Engineer: The target is Glycosyl transferase family 3 domain-containing protein.

Target sequence: MFAVRSGVDYEDALVHLSTLLKGAFATNLKALELAKGTCRDLLLSNDHGLDSAKAVVEALLDGVERQQLAGRKMVPGI

Starting binder: MEEEFRKISRRARNQIAALKQGLENPDDLLDFADENEEDLAIMADYLEEDAEELGSDTLAKVSKILRRFSKSFRKIRKELKKKIKEERN

Analyst: Every structure and effect here is predicted, and none comes from measurement.

Engineer: Binder F5, in helix 1, rests against target A13 and H16. I claim F5L binds better than the starting design. Agree or disagree?

Analyst: Disagree; predicted binding is about equal. Leucine keeps target H16 and trades A13 for F2, so an aromatic ring seems optional. The start remains our reference, the best design so far, until a mutant beats it.

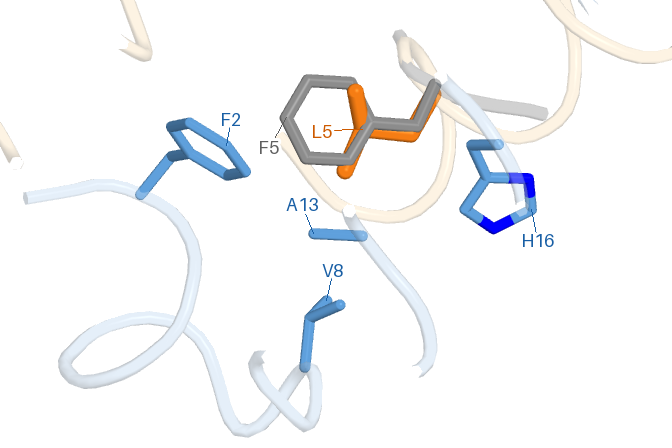
Binder F5L is shown with the old side chain gray, the new one orange and target F2, A13 and H16 blue. Throughout, dashed lines are the polar contacts of just the one model drawn; some don't hold up in repeat predictions, and the text doesn't count them.

Engineer: Binder N36, in helix 2, contacts target A24 and hydrogen-bonds to T27. Does N36W bind better or worse than the reference?

Analyst: Far worse; predicted binding drops sharply. The mutant has no reliable placement on the target. Tryptophan is probably too bulky for a site so close to the target helix.

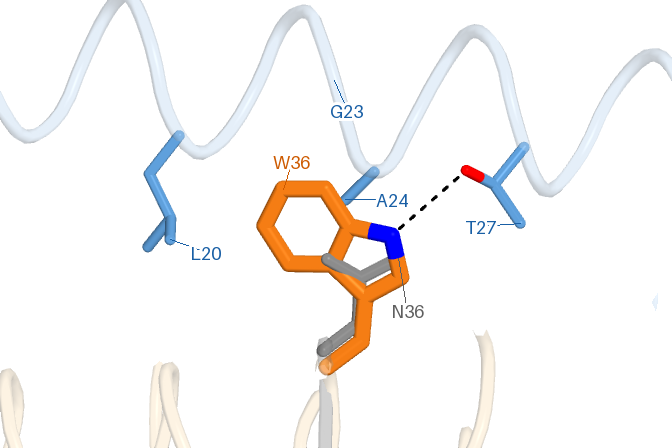
Binder N36W is shown with target L20, G23, A24 and T27.

Engineer: Binder I65, in helix 3, only grazes target G49 and A53. Does I65N cost us anything?

Analyst: Yes, predicted binding weakens, and the bound arrangement becomes uncertain. Such light contacts hardly explain that. Perhaps polar asparagine, a poor helix former, unsettles the binder's own packing.

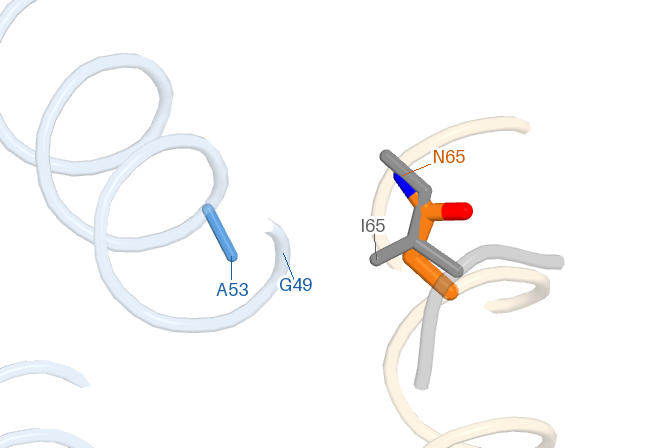
Binder I65N is shown with target G49 and A53.

Engineer: Binder D39, in helix 2, lies against target L20. What happens to binding with D39W?

Analyst: It is predicted to decrease greatly, with no dependable complex to inspect. A hydrophobic ring might seem suited to a neighboring leucine, but it may not fit, or the acid itself may matter.

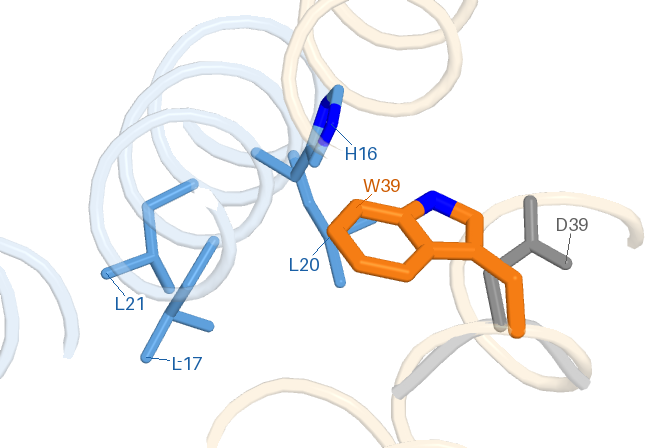
Binder D39W is laid onto the reference's pose beside target H16, L17, L20 and L21.

Engineer: Binder I76, in helix 3, packs against target L43. Does I76K enhance binding?

Analyst: No, it greatly reduces predicted binding, and the binder's position is unresolved. Lysine likely brings a charge into a hydrophobic contact, where losing its surrounding water is costly.

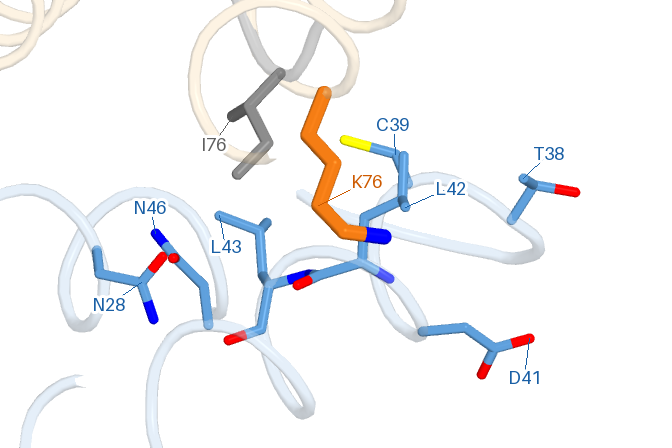
Binder I76K is laid onto the reference's pose beside target C39, L42, L43 and N46.

Engineer: Binder E79, in helix 3, touches target C39. My claim is that E79D beats the reference. Do you agree?

Analyst: I disagree; the two are predicted to be about equal. Aspartate keeps the charge and still reaches target C39, so the extra length appears unnecessary.

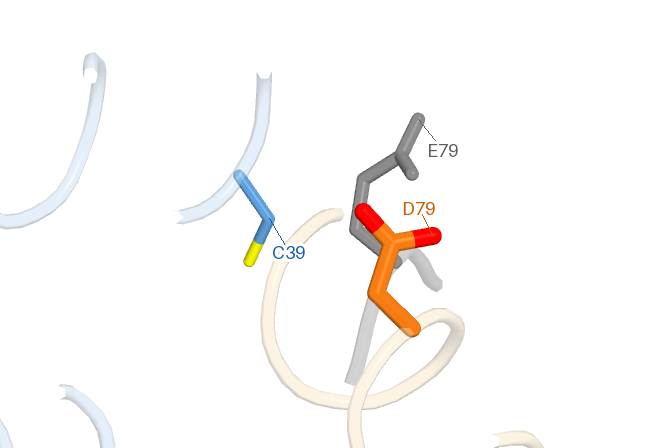
Binder E79D is shown with target C39.

Engineer: Next door, binder L80 brushes target A31. If I order L80M, should I expect better or worse binding?

Analyst: Neither; expect about the same. Flexible methionine settles more fully against target A31, but exchanging these similar hydrophobic residues apparently adds little.

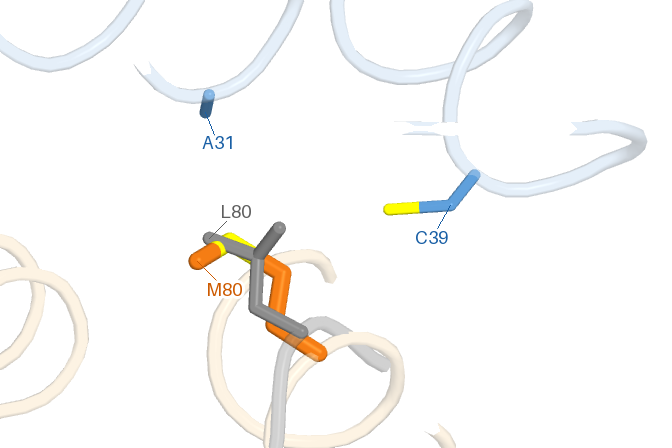
Binder L80M is shown with target A31 and C39.

Engineer: Back at binder D39, against target L20, does D39F cost any binding?

Analyst: Yes, the predicted loss is large, and no clear binding mode emerges. Both aromatic replacements fare badly, which suggests either crowding or a need for the carboxylate. These mutants cannot separate the two.

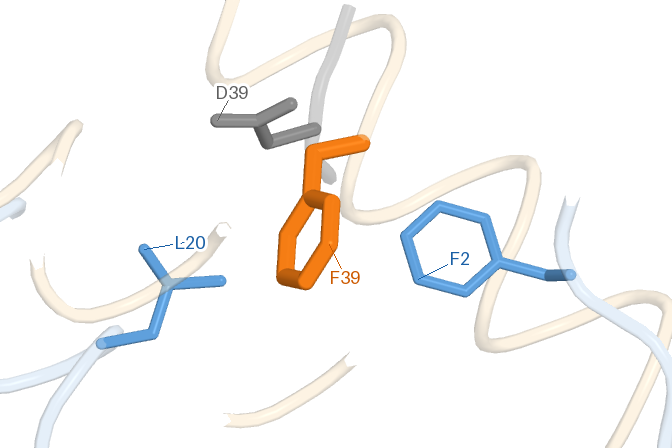
Binder D39F is shown with target F2 and L20.

Engineer: Binder A12, in helix 1, sits against target T19. Suppose I introduce A12E. What happens?

Analyst: Computed binding falls steeply, leaving no trustworthy contacts to describe. A space that suits a methyl group probably cannot take a longer, charged side chain.

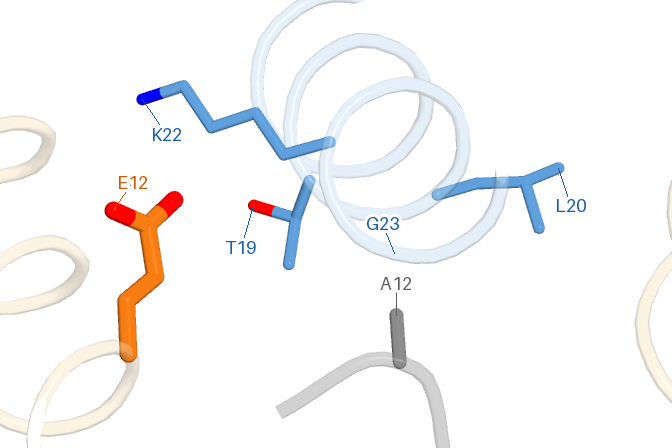
Binder A12E is laid onto the reference's pose beside target T19, L20, K22 and G23.

Engineer: Binder L40, in helix 2, also meets target L20. Does L40I strengthen binding?

Analyst: No, predicted binding is essentially unaltered. Isoleucine retains that hydrophobic contact, which may be enough. Elsewhere, binder F5 gains a backbone hydrogen bond to target H16, while binder N36, V62 and F69 lose their links to target T27, V56 and N46, respectively.

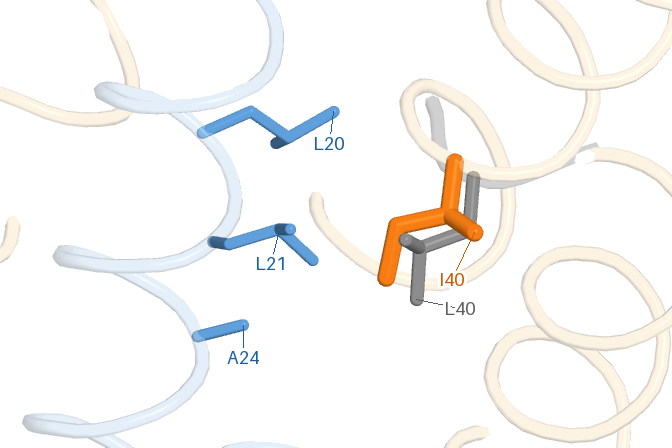
Binder L40I is shown with target L20, L21 and A24.

Engineer: Binder K83, late in helix 3, scarcely reaches target L34. I claim K83Q is a better binder than the reference. Agree or disagree?

Analyst: Agree; it is predicted to bind far better and becomes the reference. Glutamine hydrogen-bonds to the backbone of target L34 and K36 and nestles against A35 and K36. Its amide can both donate and accept hydrogen bonds, which likely suits the backbone exposed where a helix gives way to a loop.

Binder E87 also gains a salt bridge to target K36, and binder L59 and F69 pick up target Y10 and A53. The links lost with L40I disappear here too.

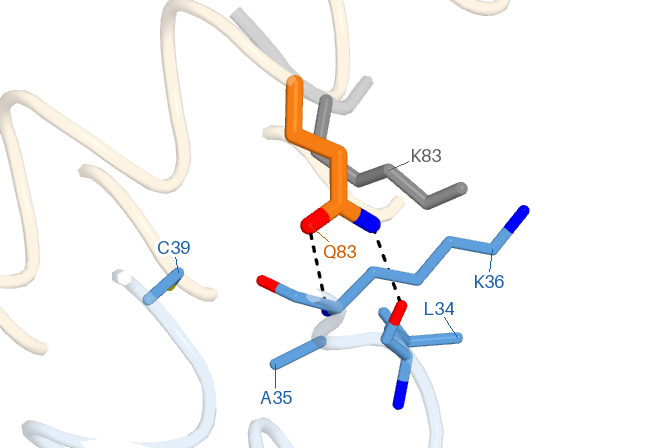
Binder K83Q is shown with target L34, A35 and K36.

Engineer: In this reference, binder M43 in helix 2 contacts target H16 and L17. Is adding M43F better or worse?

Analyst: Neither; modelled binding is about the same. The ring keeps both partners and adds target L20, while binder Q83 stops packing against target K36. Those changes may offset each other.

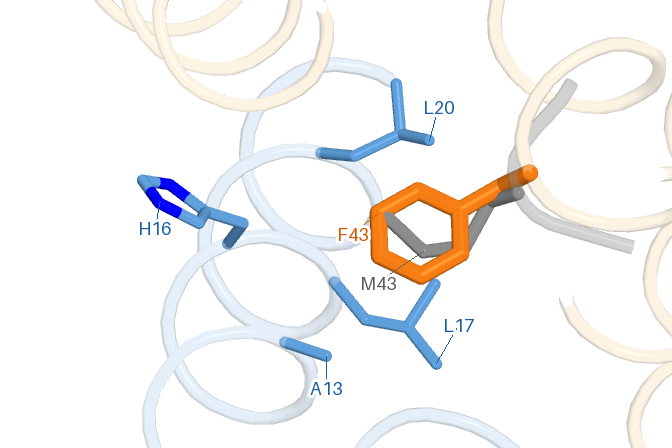
Binder M43F is shown with target H16, L17 and L20.

Engineer: Binder E2, at the start of helix 1, skims target G7 and V8. Is there a cost to E2A?

Analyst: No cost; predicted binding holds. Alanine makes no lasting target contact, suggesting the glutamate contributes little.

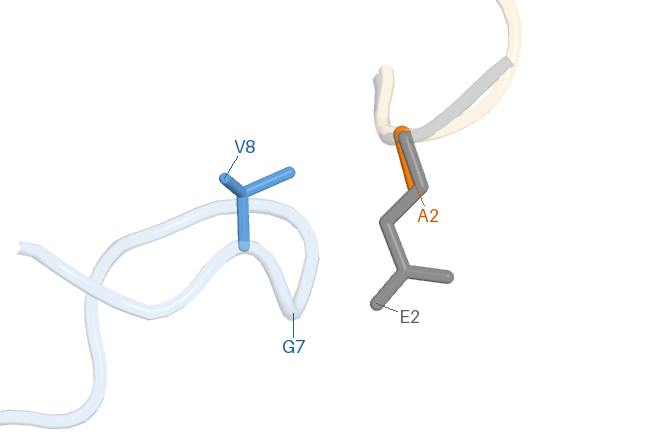
Binder E2A is shown with target G7 and V8.

Engineer: Binder E53, in helix 2, forms a salt bridge with target R5. What does E53Y do to binding?

Analyst: Predicted binding stays put. Tyrosine gives up the bridge and only brushes target R5. The charge pair may be worth little because water competes for both partners.

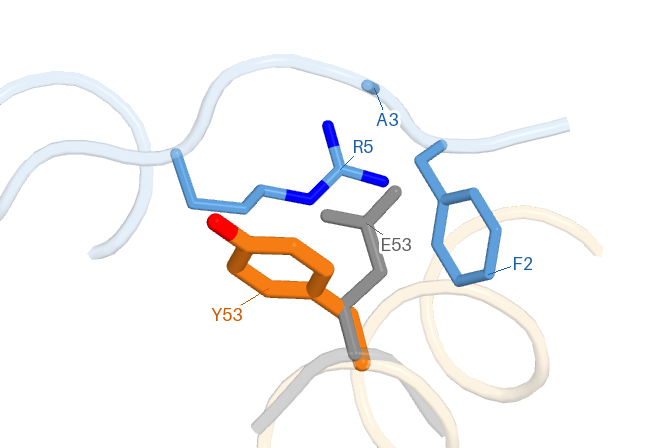
Binder E53Y is shown with target F2, A3 and R5.

Engineer: Returning to binder E2 and its faint contact with target G7 and V8, does E2Y enhance binding?

Analyst: No, computed binding is much the same. Tyrosine merely grazes target D12. With both small and large replacements tolerated, this position looks peripheral.

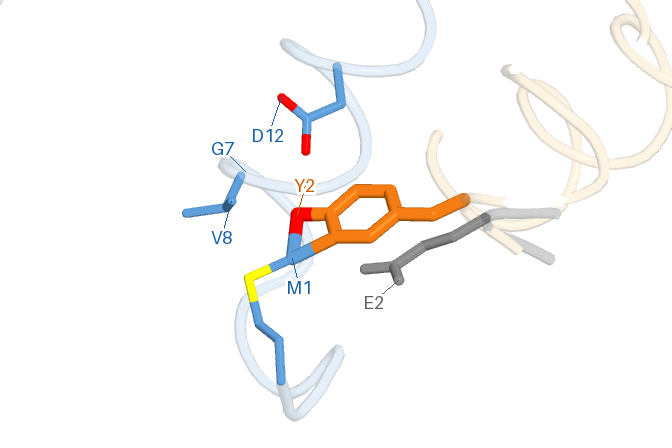
Binder E2Y is shown with target G7, V8 and D12.

Engineer: Binder A33, in helix 2, lightly touches target T27. I say A33I outdoes the reference. Do you agree?

Analyst: Agreed, predicted binding improves, and A33I joins K83Q in the reference. Isoleucine still only skims target T27, so direct contact does not explain the gain. The larger side chain may adjust how the helices sit: binder N36 and S72 gain hydrogen bonds to target T27 and N46, respectively, while binder Q15 loses its hydrogen bond to target T27 and binder F32 its packing there.

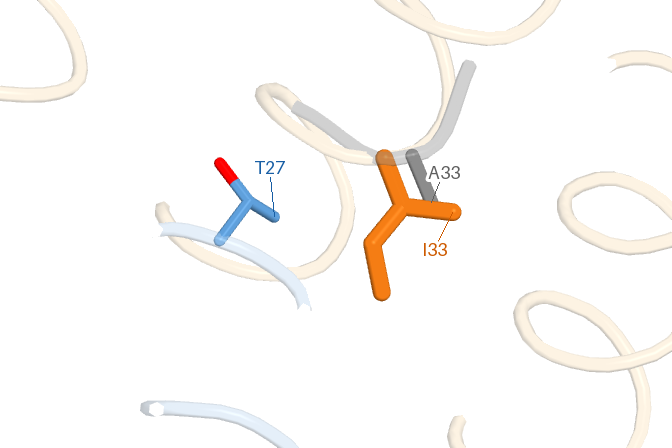
Binder A33I is shown with target T27.

Engineer: Neighboring binder F32 now just brushes target T27. Would F32Y bind better or worse?

Analyst: Neither; it is predicted to be about the same. Tyrosine's contact with target T27 stays marginal, so the hydroxyl apparently offers little. Binder Q15 regains its hydrogen bond and binder L23 meets target K30, but binder Y46 leaves target A13.

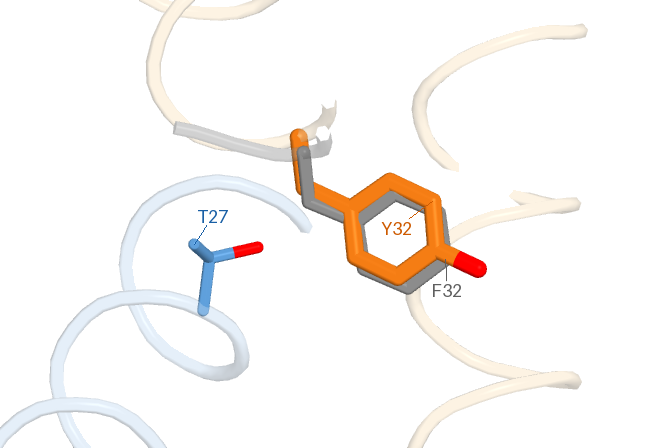
Binder F32Y is shown with target T27.

Engineer: Binder F69, in helix 3, lies across target G49, L50 and A53. Does F69L cost us anything?

Analyst: No, it gains predicted binding and is kept. Leucine holds target G49 and L50, while binder I65 takes up target A53 and binder V62 regains target V56. The hydrogen bond to target T27 passes from binder N36 to Q15. A smaller hydrophobic side chain may let helix 3 seat more evenly.

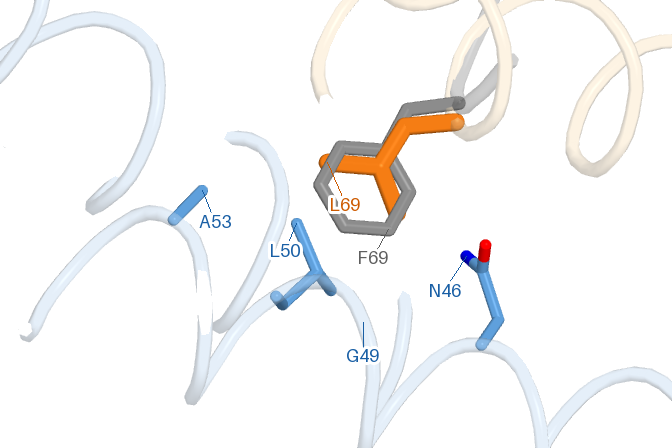
Binder F69L is shown with target G49, L50 and A53.

Engineer: Which design ranks best overall?

Analyst: The one combining A33I, F69L and K83Q, which is predicted to bind far better than the start.

Its sequence: MEEEFRKISRRARNQIAALKQGLENPDDLLDFIDENEEDLAIMADYLEEDAEELGSDTLAKVSKILRRLSKSFRKIRKELKKQIKEERN

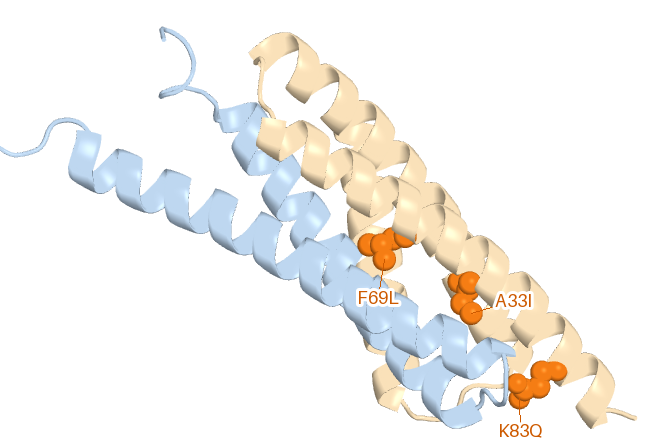
The final complex shows the target in pale blue and the binder in pale orange, with binder I33, L69 and Q83 as orange spheres.

Engineer: What does this target want from a binder?

Analyst: The predictions favor a closely fitted hydrophobic face with polar anchors. Binder F5, I8, A12, I16 and L19 follow the target from A13 to K30, and binder L40 and M43 cover target L20 and L17. Binder V62, I65, L69, F73 and I76 line the target stretch from L42 to V56.

On the binder, the clearest preference is glutamine over lysine at 83, bonding to target backbone at the loop, with binder E87 nearby pairing with target K36. Isoleucine is favored over alanine at 33, and leucine over phenylalanine at 69. Binder S9, Q15 and S72 supply further hydrogen bonds, though no mutant tests them directly.

The substitutions at binder positions 2, 5, 32, 40, 43, 53, 79 and 80 make little predicted difference. The predictions favor keeping 12 small and 65 and 76 hydrophobic, and avoiding glutamate at 12, tryptophan at 36, aromatic rings at 39, asparagine at 65 and lysine at 76.